User: The target is a type II toxin-antitoxin system VapC family toxin from a Candidatus Bathyarchaeota archaeon.

Target sequence: MNTIVVDASIVAKWYIAEDDSEKAIQIRDAYSSGKITISSPTLLIYEIGSTLTKHPSFTSEDSAAAFKSLLDLGLNLRDFTDPQLLGKIFRISRELQVTFYDATYVALAKEYDAKLITADEGLHNKIKEYCNSQLLSEVKPEELIG

Starting minibinder: MSRRRPRTPAEQRRAVQLSLFWGDIFFEKSRARGDPELRAEARALIDEAAAEADPDDEDILRRIEFQARRV

Every structure here, and every gain, loss or lack of change, is a computational estimate rather than a measurement.

Is I25→G in the binder predicted to be a gain-of-affinity substitution?

Advisor: No, predicted affinity drops sharply. The binder's I25, in helix 1, only grazes target Y15, A65, A66 and S69, yet the mutant has no reliable docking position. Glycine removes that nonpolar cover and may also loosen the helix.

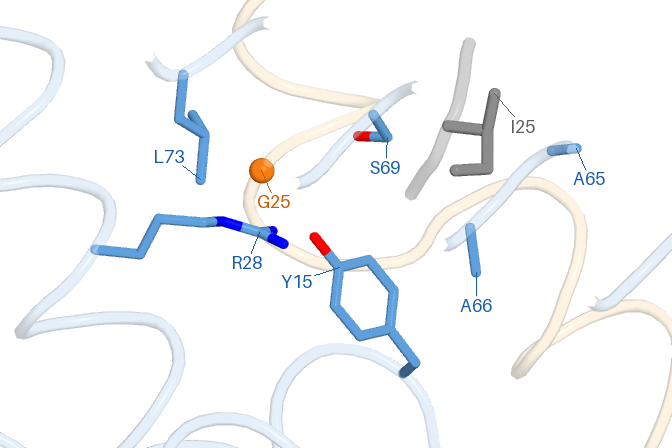
Binder I25→G on the earlier pose near target Y15, A65, A66 and S69, with the old side chain gray, the new one orange and target residues blue. Dashes in these pictures mark polar contacts in a single prediction; the description keeps to bonds found in a majority of the models.

User: True or false: compared with the starting design, R14→K changes predicted binding very little.

Advisor: True. In helix 1, the binder's R14 rests against target S57 and hydrogen-bonds to its backbone. Lysine keeps the packing without the bond, which suggests that the bond is dispensable. The starting design remains the current lead.

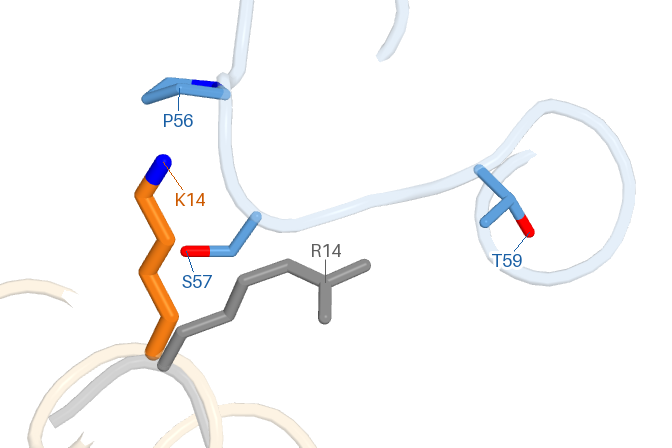
Binder R14→K beside target P56, S57 and T59.

User: What happens to modelled affinity when E28→K is introduced?

Advisor: It falls steeply, and the placement of the binder becomes uncertain. Its E28, also in helix 1, lies against target R28 and forms a salt bridge with it, despite the like charge of target D29 nearby. Lysine probably turns that bridge into repulsion.

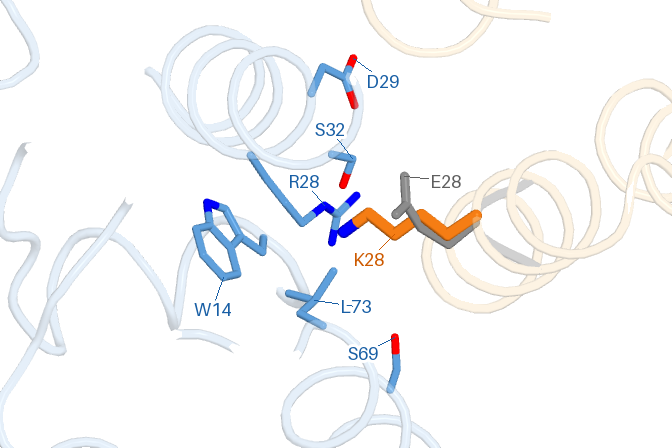
Binder E28→K, overlaid on the earlier pose, near target R28, D29 and S32.

User: Does the E28→R mutant lose or gain predicted affinity relative to the current lead?

Advisor: It loses a great deal, again without a dependable pose. Both positive replacements fare badly, so pairing with target R28 seems to matter more than any attraction to target D29. The binder keeps E28.

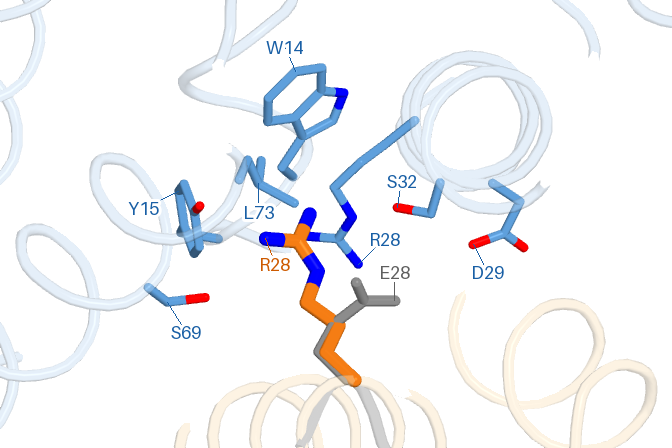
Binder E28→R, overlaid on the earlier pose, near target W14, R28 and D29.

User: I'm tempted to drop Q17→Y. Would that mean missing a better predicted binder?

Advisor: No, drop it; computed binding declines. The binder's Q17, in helix 1, touches target A17 and hydrogen-bonds to its backbone. No trustworthy complex emerges with tyrosine, whose rigid ring may be unable to copy the way the slim amide meets this loop.

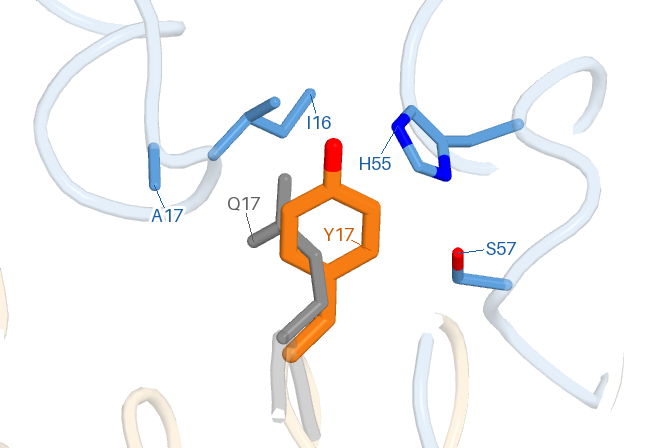
Binder Q17→Y near target I16, A17, H55 and S57.

User: Does F66→L raise predicted affinity?

Advisor: No, it is essentially unchanged. From helix 3, both phenylalanine and leucine lie against target E22, I25 and Q26, although binder D59 loses a hydrogen bond to the backbone of target D19. An aromatic ring appears optional here. The current lead retains F66.

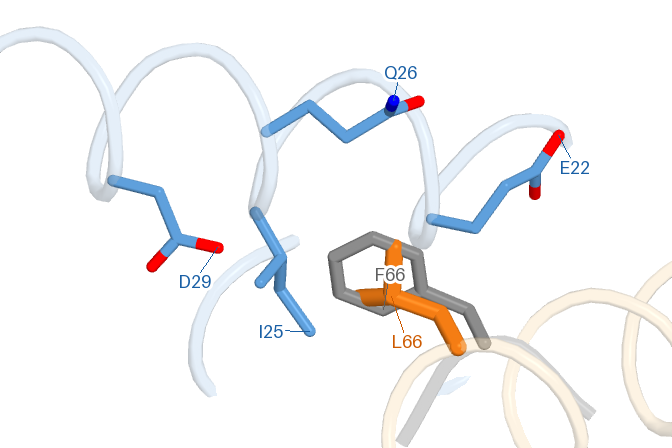
Binder F66→L against target E22, I25 and Q26.

User: True or false: F21→M + R63→I makes little difference to predicted binding.

Advisor: False; modelled binding improves, and this mutant becomes the current lead. In helix 1, M21 keeps phenylalanine's contacts with target Y15, F58 and D62, though not A66. In helix 3, R63 touches target A17 and I25 and hydrogen-bonds to S21 and the backbone of K13, W14 and I16; isoleucine instead packs against target A17, E18 and S21.

Elsewhere, binder R14 gains contact with target H55 and P56 but loses its backbone bond to S57, and binder Q17 bonds to target H55. Binder D59 gives up its contact with target E18 and its backbone bond to D19. The binder may be seated better, but neither substitution can be credited alone.

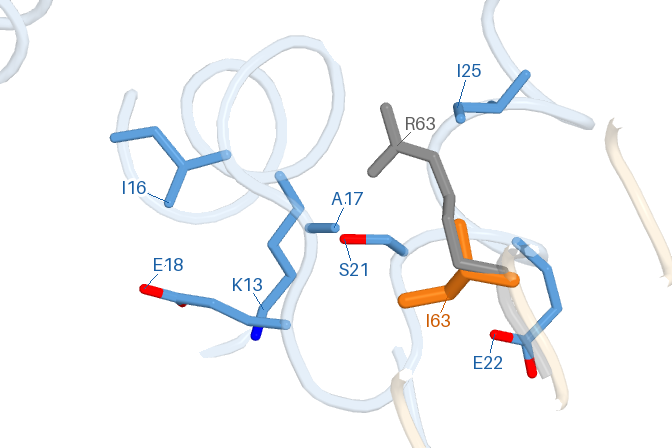
Binder R63→I among target A17, E18, S21 and I25.

User: What does R70→F do to predicted affinity?

Advisor: Affinity falls heavily in the model, which finds no convincing arrangement for the pair. The binder's R70, in helix 3, forms a salt bridge with target D29 while sitting close to the positive target R28. Phenylalanine removes both the attraction and the repulsion, and the attraction apparently counts for more.

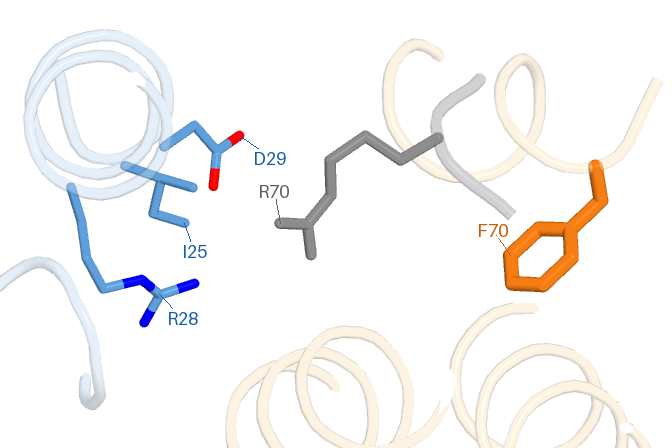
Binder R70→F, superposed on the earlier pose, near target I25, R28 and D29.

User: Is R62→P + F66→I expected to lose or gain affinity against the current lead?

Advisor: It is expected to lose affinity. P62 still touches target E22, as arginine does, while I66 keeps target E22 and Q26 but no longer reaches I25. Binder R13, R14 and E28 gain hydrogen bonds to target A17, S57 and S32 respectively, but the new contacts with target H55 and P56 disappear. Proline could distort helix 3, or isoleucine could fit poorly; the pair doesn't separate these possibilities.

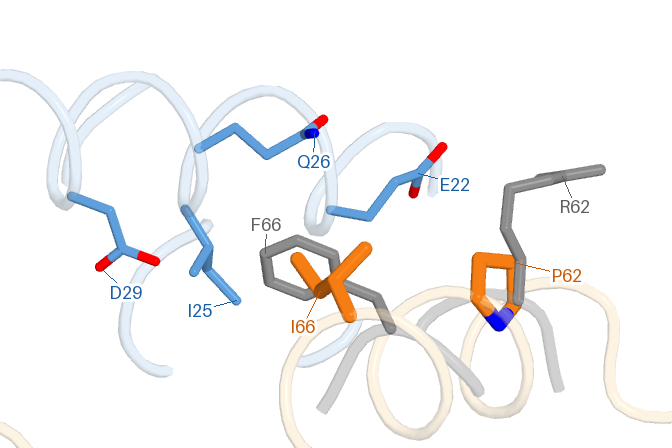
Binder R62→P + F66→I near target E22, I25 and Q26.

User: If I skip F66→K, do I miss a predicted improvement?

Advisor: No, computed binding is far worse, with no well-defined pose. Binder F66 covers target I25 and the neighbouring E22 and Q26. Since leucine is tolerated, the patch probably suits a nonpolar side chain better than a charged one, even with a glutamate close by.

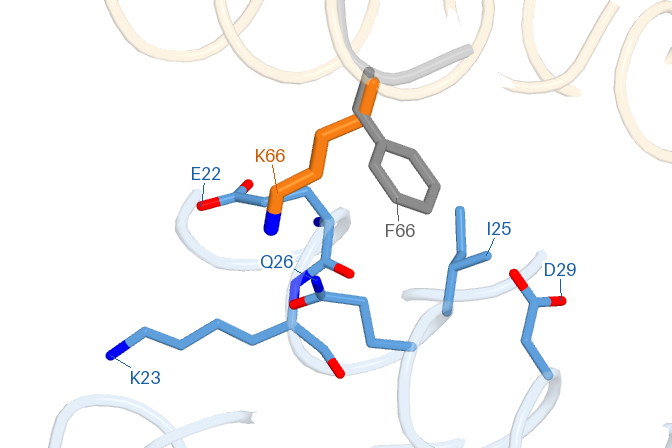
Binder F66→K, placed on the earlier pose, near target E22, I25 and Q26.

User: Is R13→Q a gain-of-affinity substitution in the predictions?

Advisor: No, it greatly reduces predicted affinity and leaves the binding mode unresolved. The binder's R13, in helix 1, merely brushes target A17, so the contacts don't explain a loss this large.

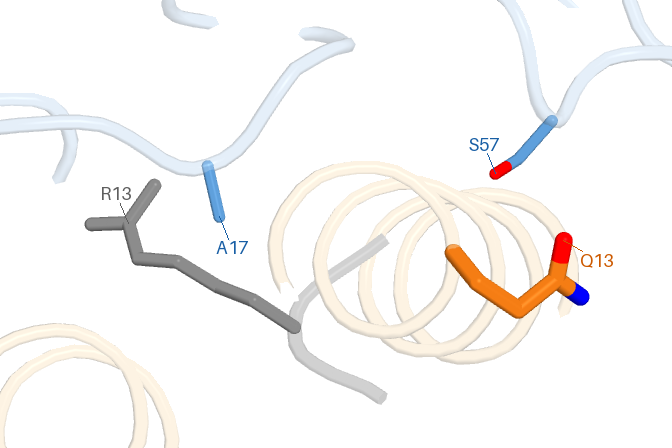
Binder R13→Q, placed on the earlier pose, near target A17 and S57.

User: True or false: M21→Y leaves modelled binding much as it is.

Advisor: False; it deteriorates badly, and the mutant cannot be docked with any certainty. Binder M21 nestles against target Y15, F58 and D62. Phenylalanine fits here in the starting design, so a ring alone is unlikely to be the problem. Tyrosine's hydroxyl may be too long or too polar for this largely hydrophobic site.

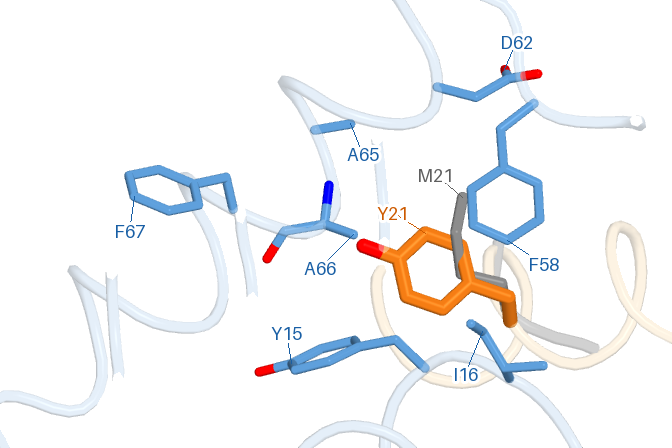
Binder M21→Y, superposed on the earlier pose, among target Y15, F58, D62 and A66.

User: How does predicted affinity respond to R31→W?

Advisor: It falls. The binder's R31, in helix 1, forms a salt bridge with target D29, whereas tryptophan only skims target S32. Binder R14 and Q17 also lose their contacts in the target's H55–P56 loop. As with R70→F, a ring seems a poor exchange for a charge partner of D29.

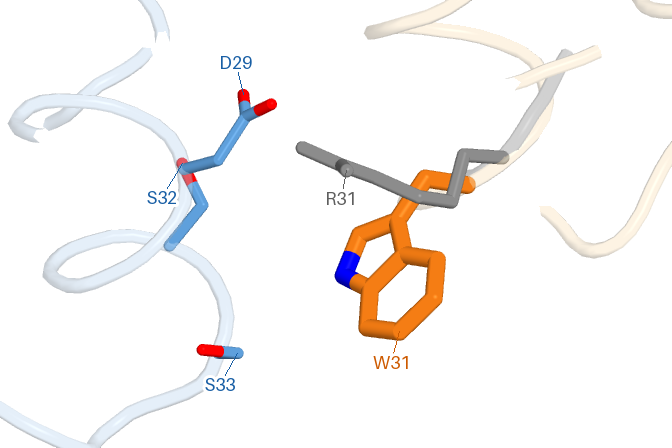
Binder R31→W near target D29, S32 and S33.

User: Does R14→F come out with more or less predicted affinity than the current lead?

Advisor: More, and the mutant takes over as the current lead. Binder R14 lies along target H55, P56 and S57, with a hydrogen bond to S57. Phenylalanine keeps the packing and gives up the bond. Together with the neutral lysine result, this suggests that the loop rewards a flat nonpolar surface more than hydrogen bonding.

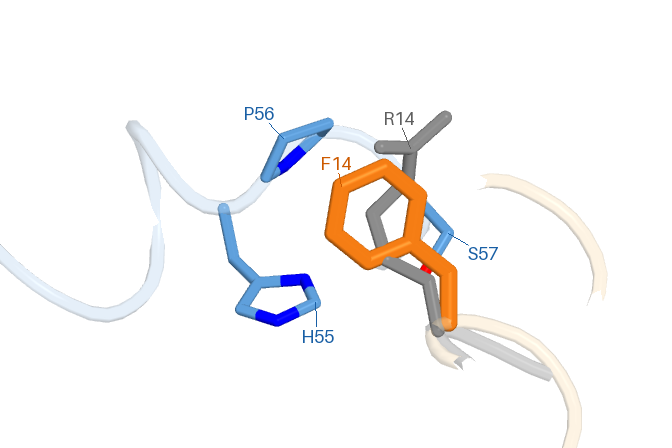
Binder R14→F against target H55, P56 and S57.

User: I'm inclined to leave out I25→L. Would I be passing over a better binder in the model?

Advisor: No, it is predicted to bind about the same. Binder I25 now packs against target A65 and A66. Leucine keeps both and adds target Y15, while binder M21 loses contact with target A66. Either bulky aliphatic residue appears to serve, unlike glycine, and I25 stays.

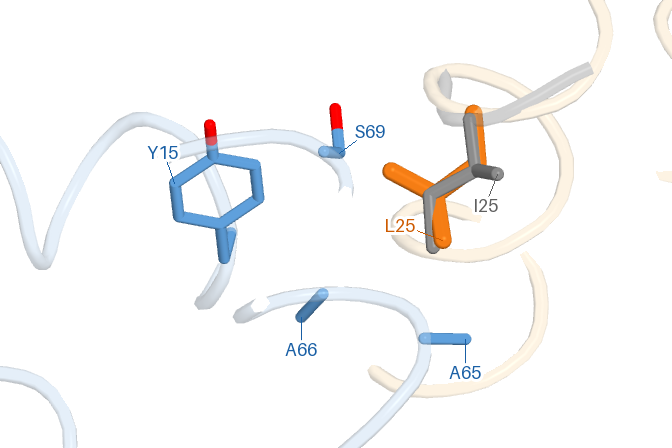
Binder I25→L near target Y15, A65 and A66.

User: Does W22→K bring a predicted gain in affinity?

Advisor: Yes, computed affinity improves, making this the current lead. In helix 1, binder W22 hydrogen-bonds to target D62 and leans on A65. Lysine replaces these contacts with a salt bridge to D62, plausibly a better match for the carboxylate. Binder R70 also gains contact with target I25, while binder F14 and D59 stop packing on target S57 and D19 respectively.

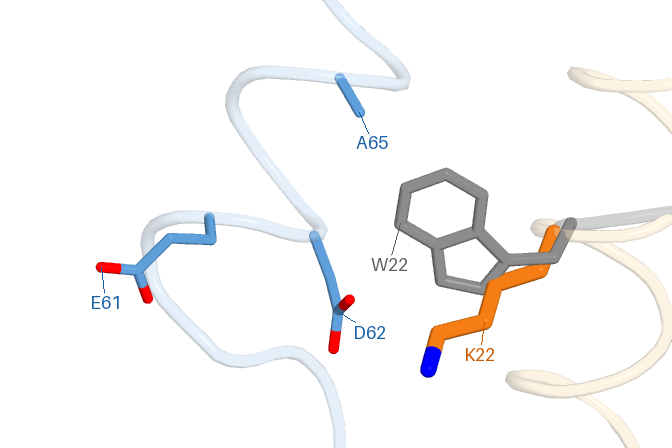
Binder W22→K near target E61, D62 and A65.

User: True or false: R5→E has little effect on predicted binding.

Advisor: True. Position 5 lies in a binder loop, and neither residue makes lasting contact with the target, which probably explains why reversing the charge matters so little. R5 is retained.

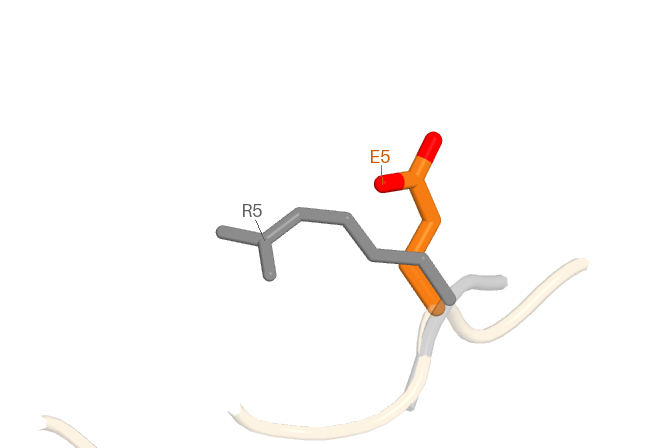
Binder R5→E, with no target residue close enough to be drawn.

User: What happens to computed affinity with K22→R?

Advisor: It falls sharply, so K22 stays. Arginine keeps the salt bridge to target D62, and the only contact lost is between binder R70 and target I25. That hardly accounts for the size of the drop, but positive charge alone is evidently not enough here.

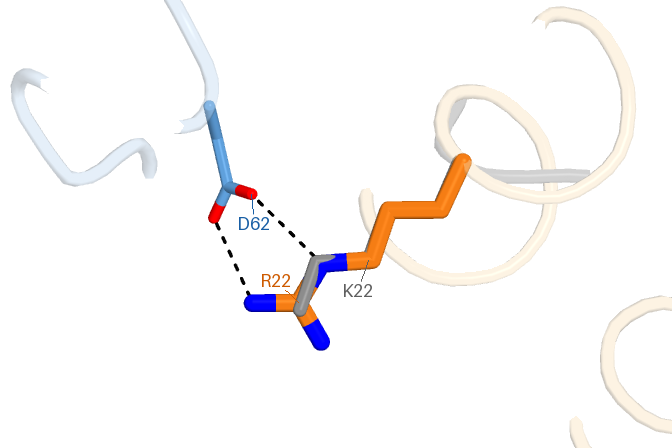
Binder K22→R beside target D62.

User: Does the D59→V mutant lose or gain predicted affinity?

Advisor: It gains, and becomes the current lead. The binder's D59, in helix 3, sits close to target D19, pitting two negative charges against each other. Valine packs against target E18 and D19, so relief of repulsion and added contact probably both help.

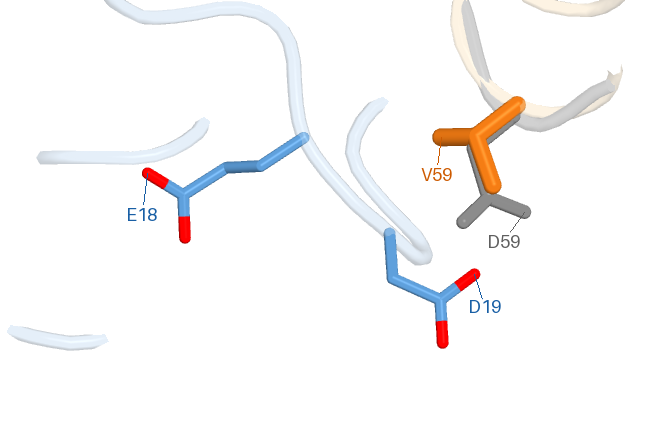
Binder D59→V beside target E18 and D19.

User: Which design is best overall?

Advisor: The one carrying R14→F + F21→M + W22→K + D59→V + R63→I. It is predicted to bind far better than the starting design, with a confidently modelled interface.

Final sequence: MSRRRPRTPAEQRFAVQLSLMKGDIFFEKSRARGDPELRAEARALIDEAAAEADPDDEVILRIIEFQARRV

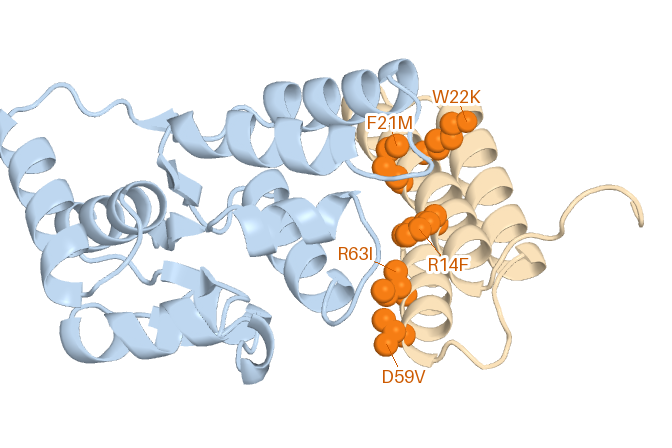
The whole final complex, with the target pale blue, the binder pale orange and the side chains that differ from the start as orange spheres.

User: What does this target want from a binder?

Advisor: The predictions favor nonpolar packing from two helices, supported by specific charge pairs. In binder helix 1, they favor F14 against target H55 and P56, L18 and M21 around target F58, and isoleucine or leucine at 25 over target A65 and A66. Binder Q17 supplies hydrogen bonds to target H55 and the backbone of A17.

In helix 3, they favor V59 beside target E18 and D19, and phenylalanine or leucine at 66 over target I25. Binder I63 suits the surface around target A17 and S21, though its benefit is only seen together with M21.

The favored charges are binder K22 facing target D62, binder D24 and E28 facing target R28, binder R31 and R70 facing target D29, and binder R62 facing target D19 and E22. Binder R13 is also worth keeping, for reasons that remain unclear.

On the binder, the predictions argue against tyrosine at 17 or 21, arginine at 22, glycine at 25, positive charge at 28, aromatic replacements at 31 or 70, aspartate at 59, lysine at 66, and proline at 62 combined with isoleucine at 66.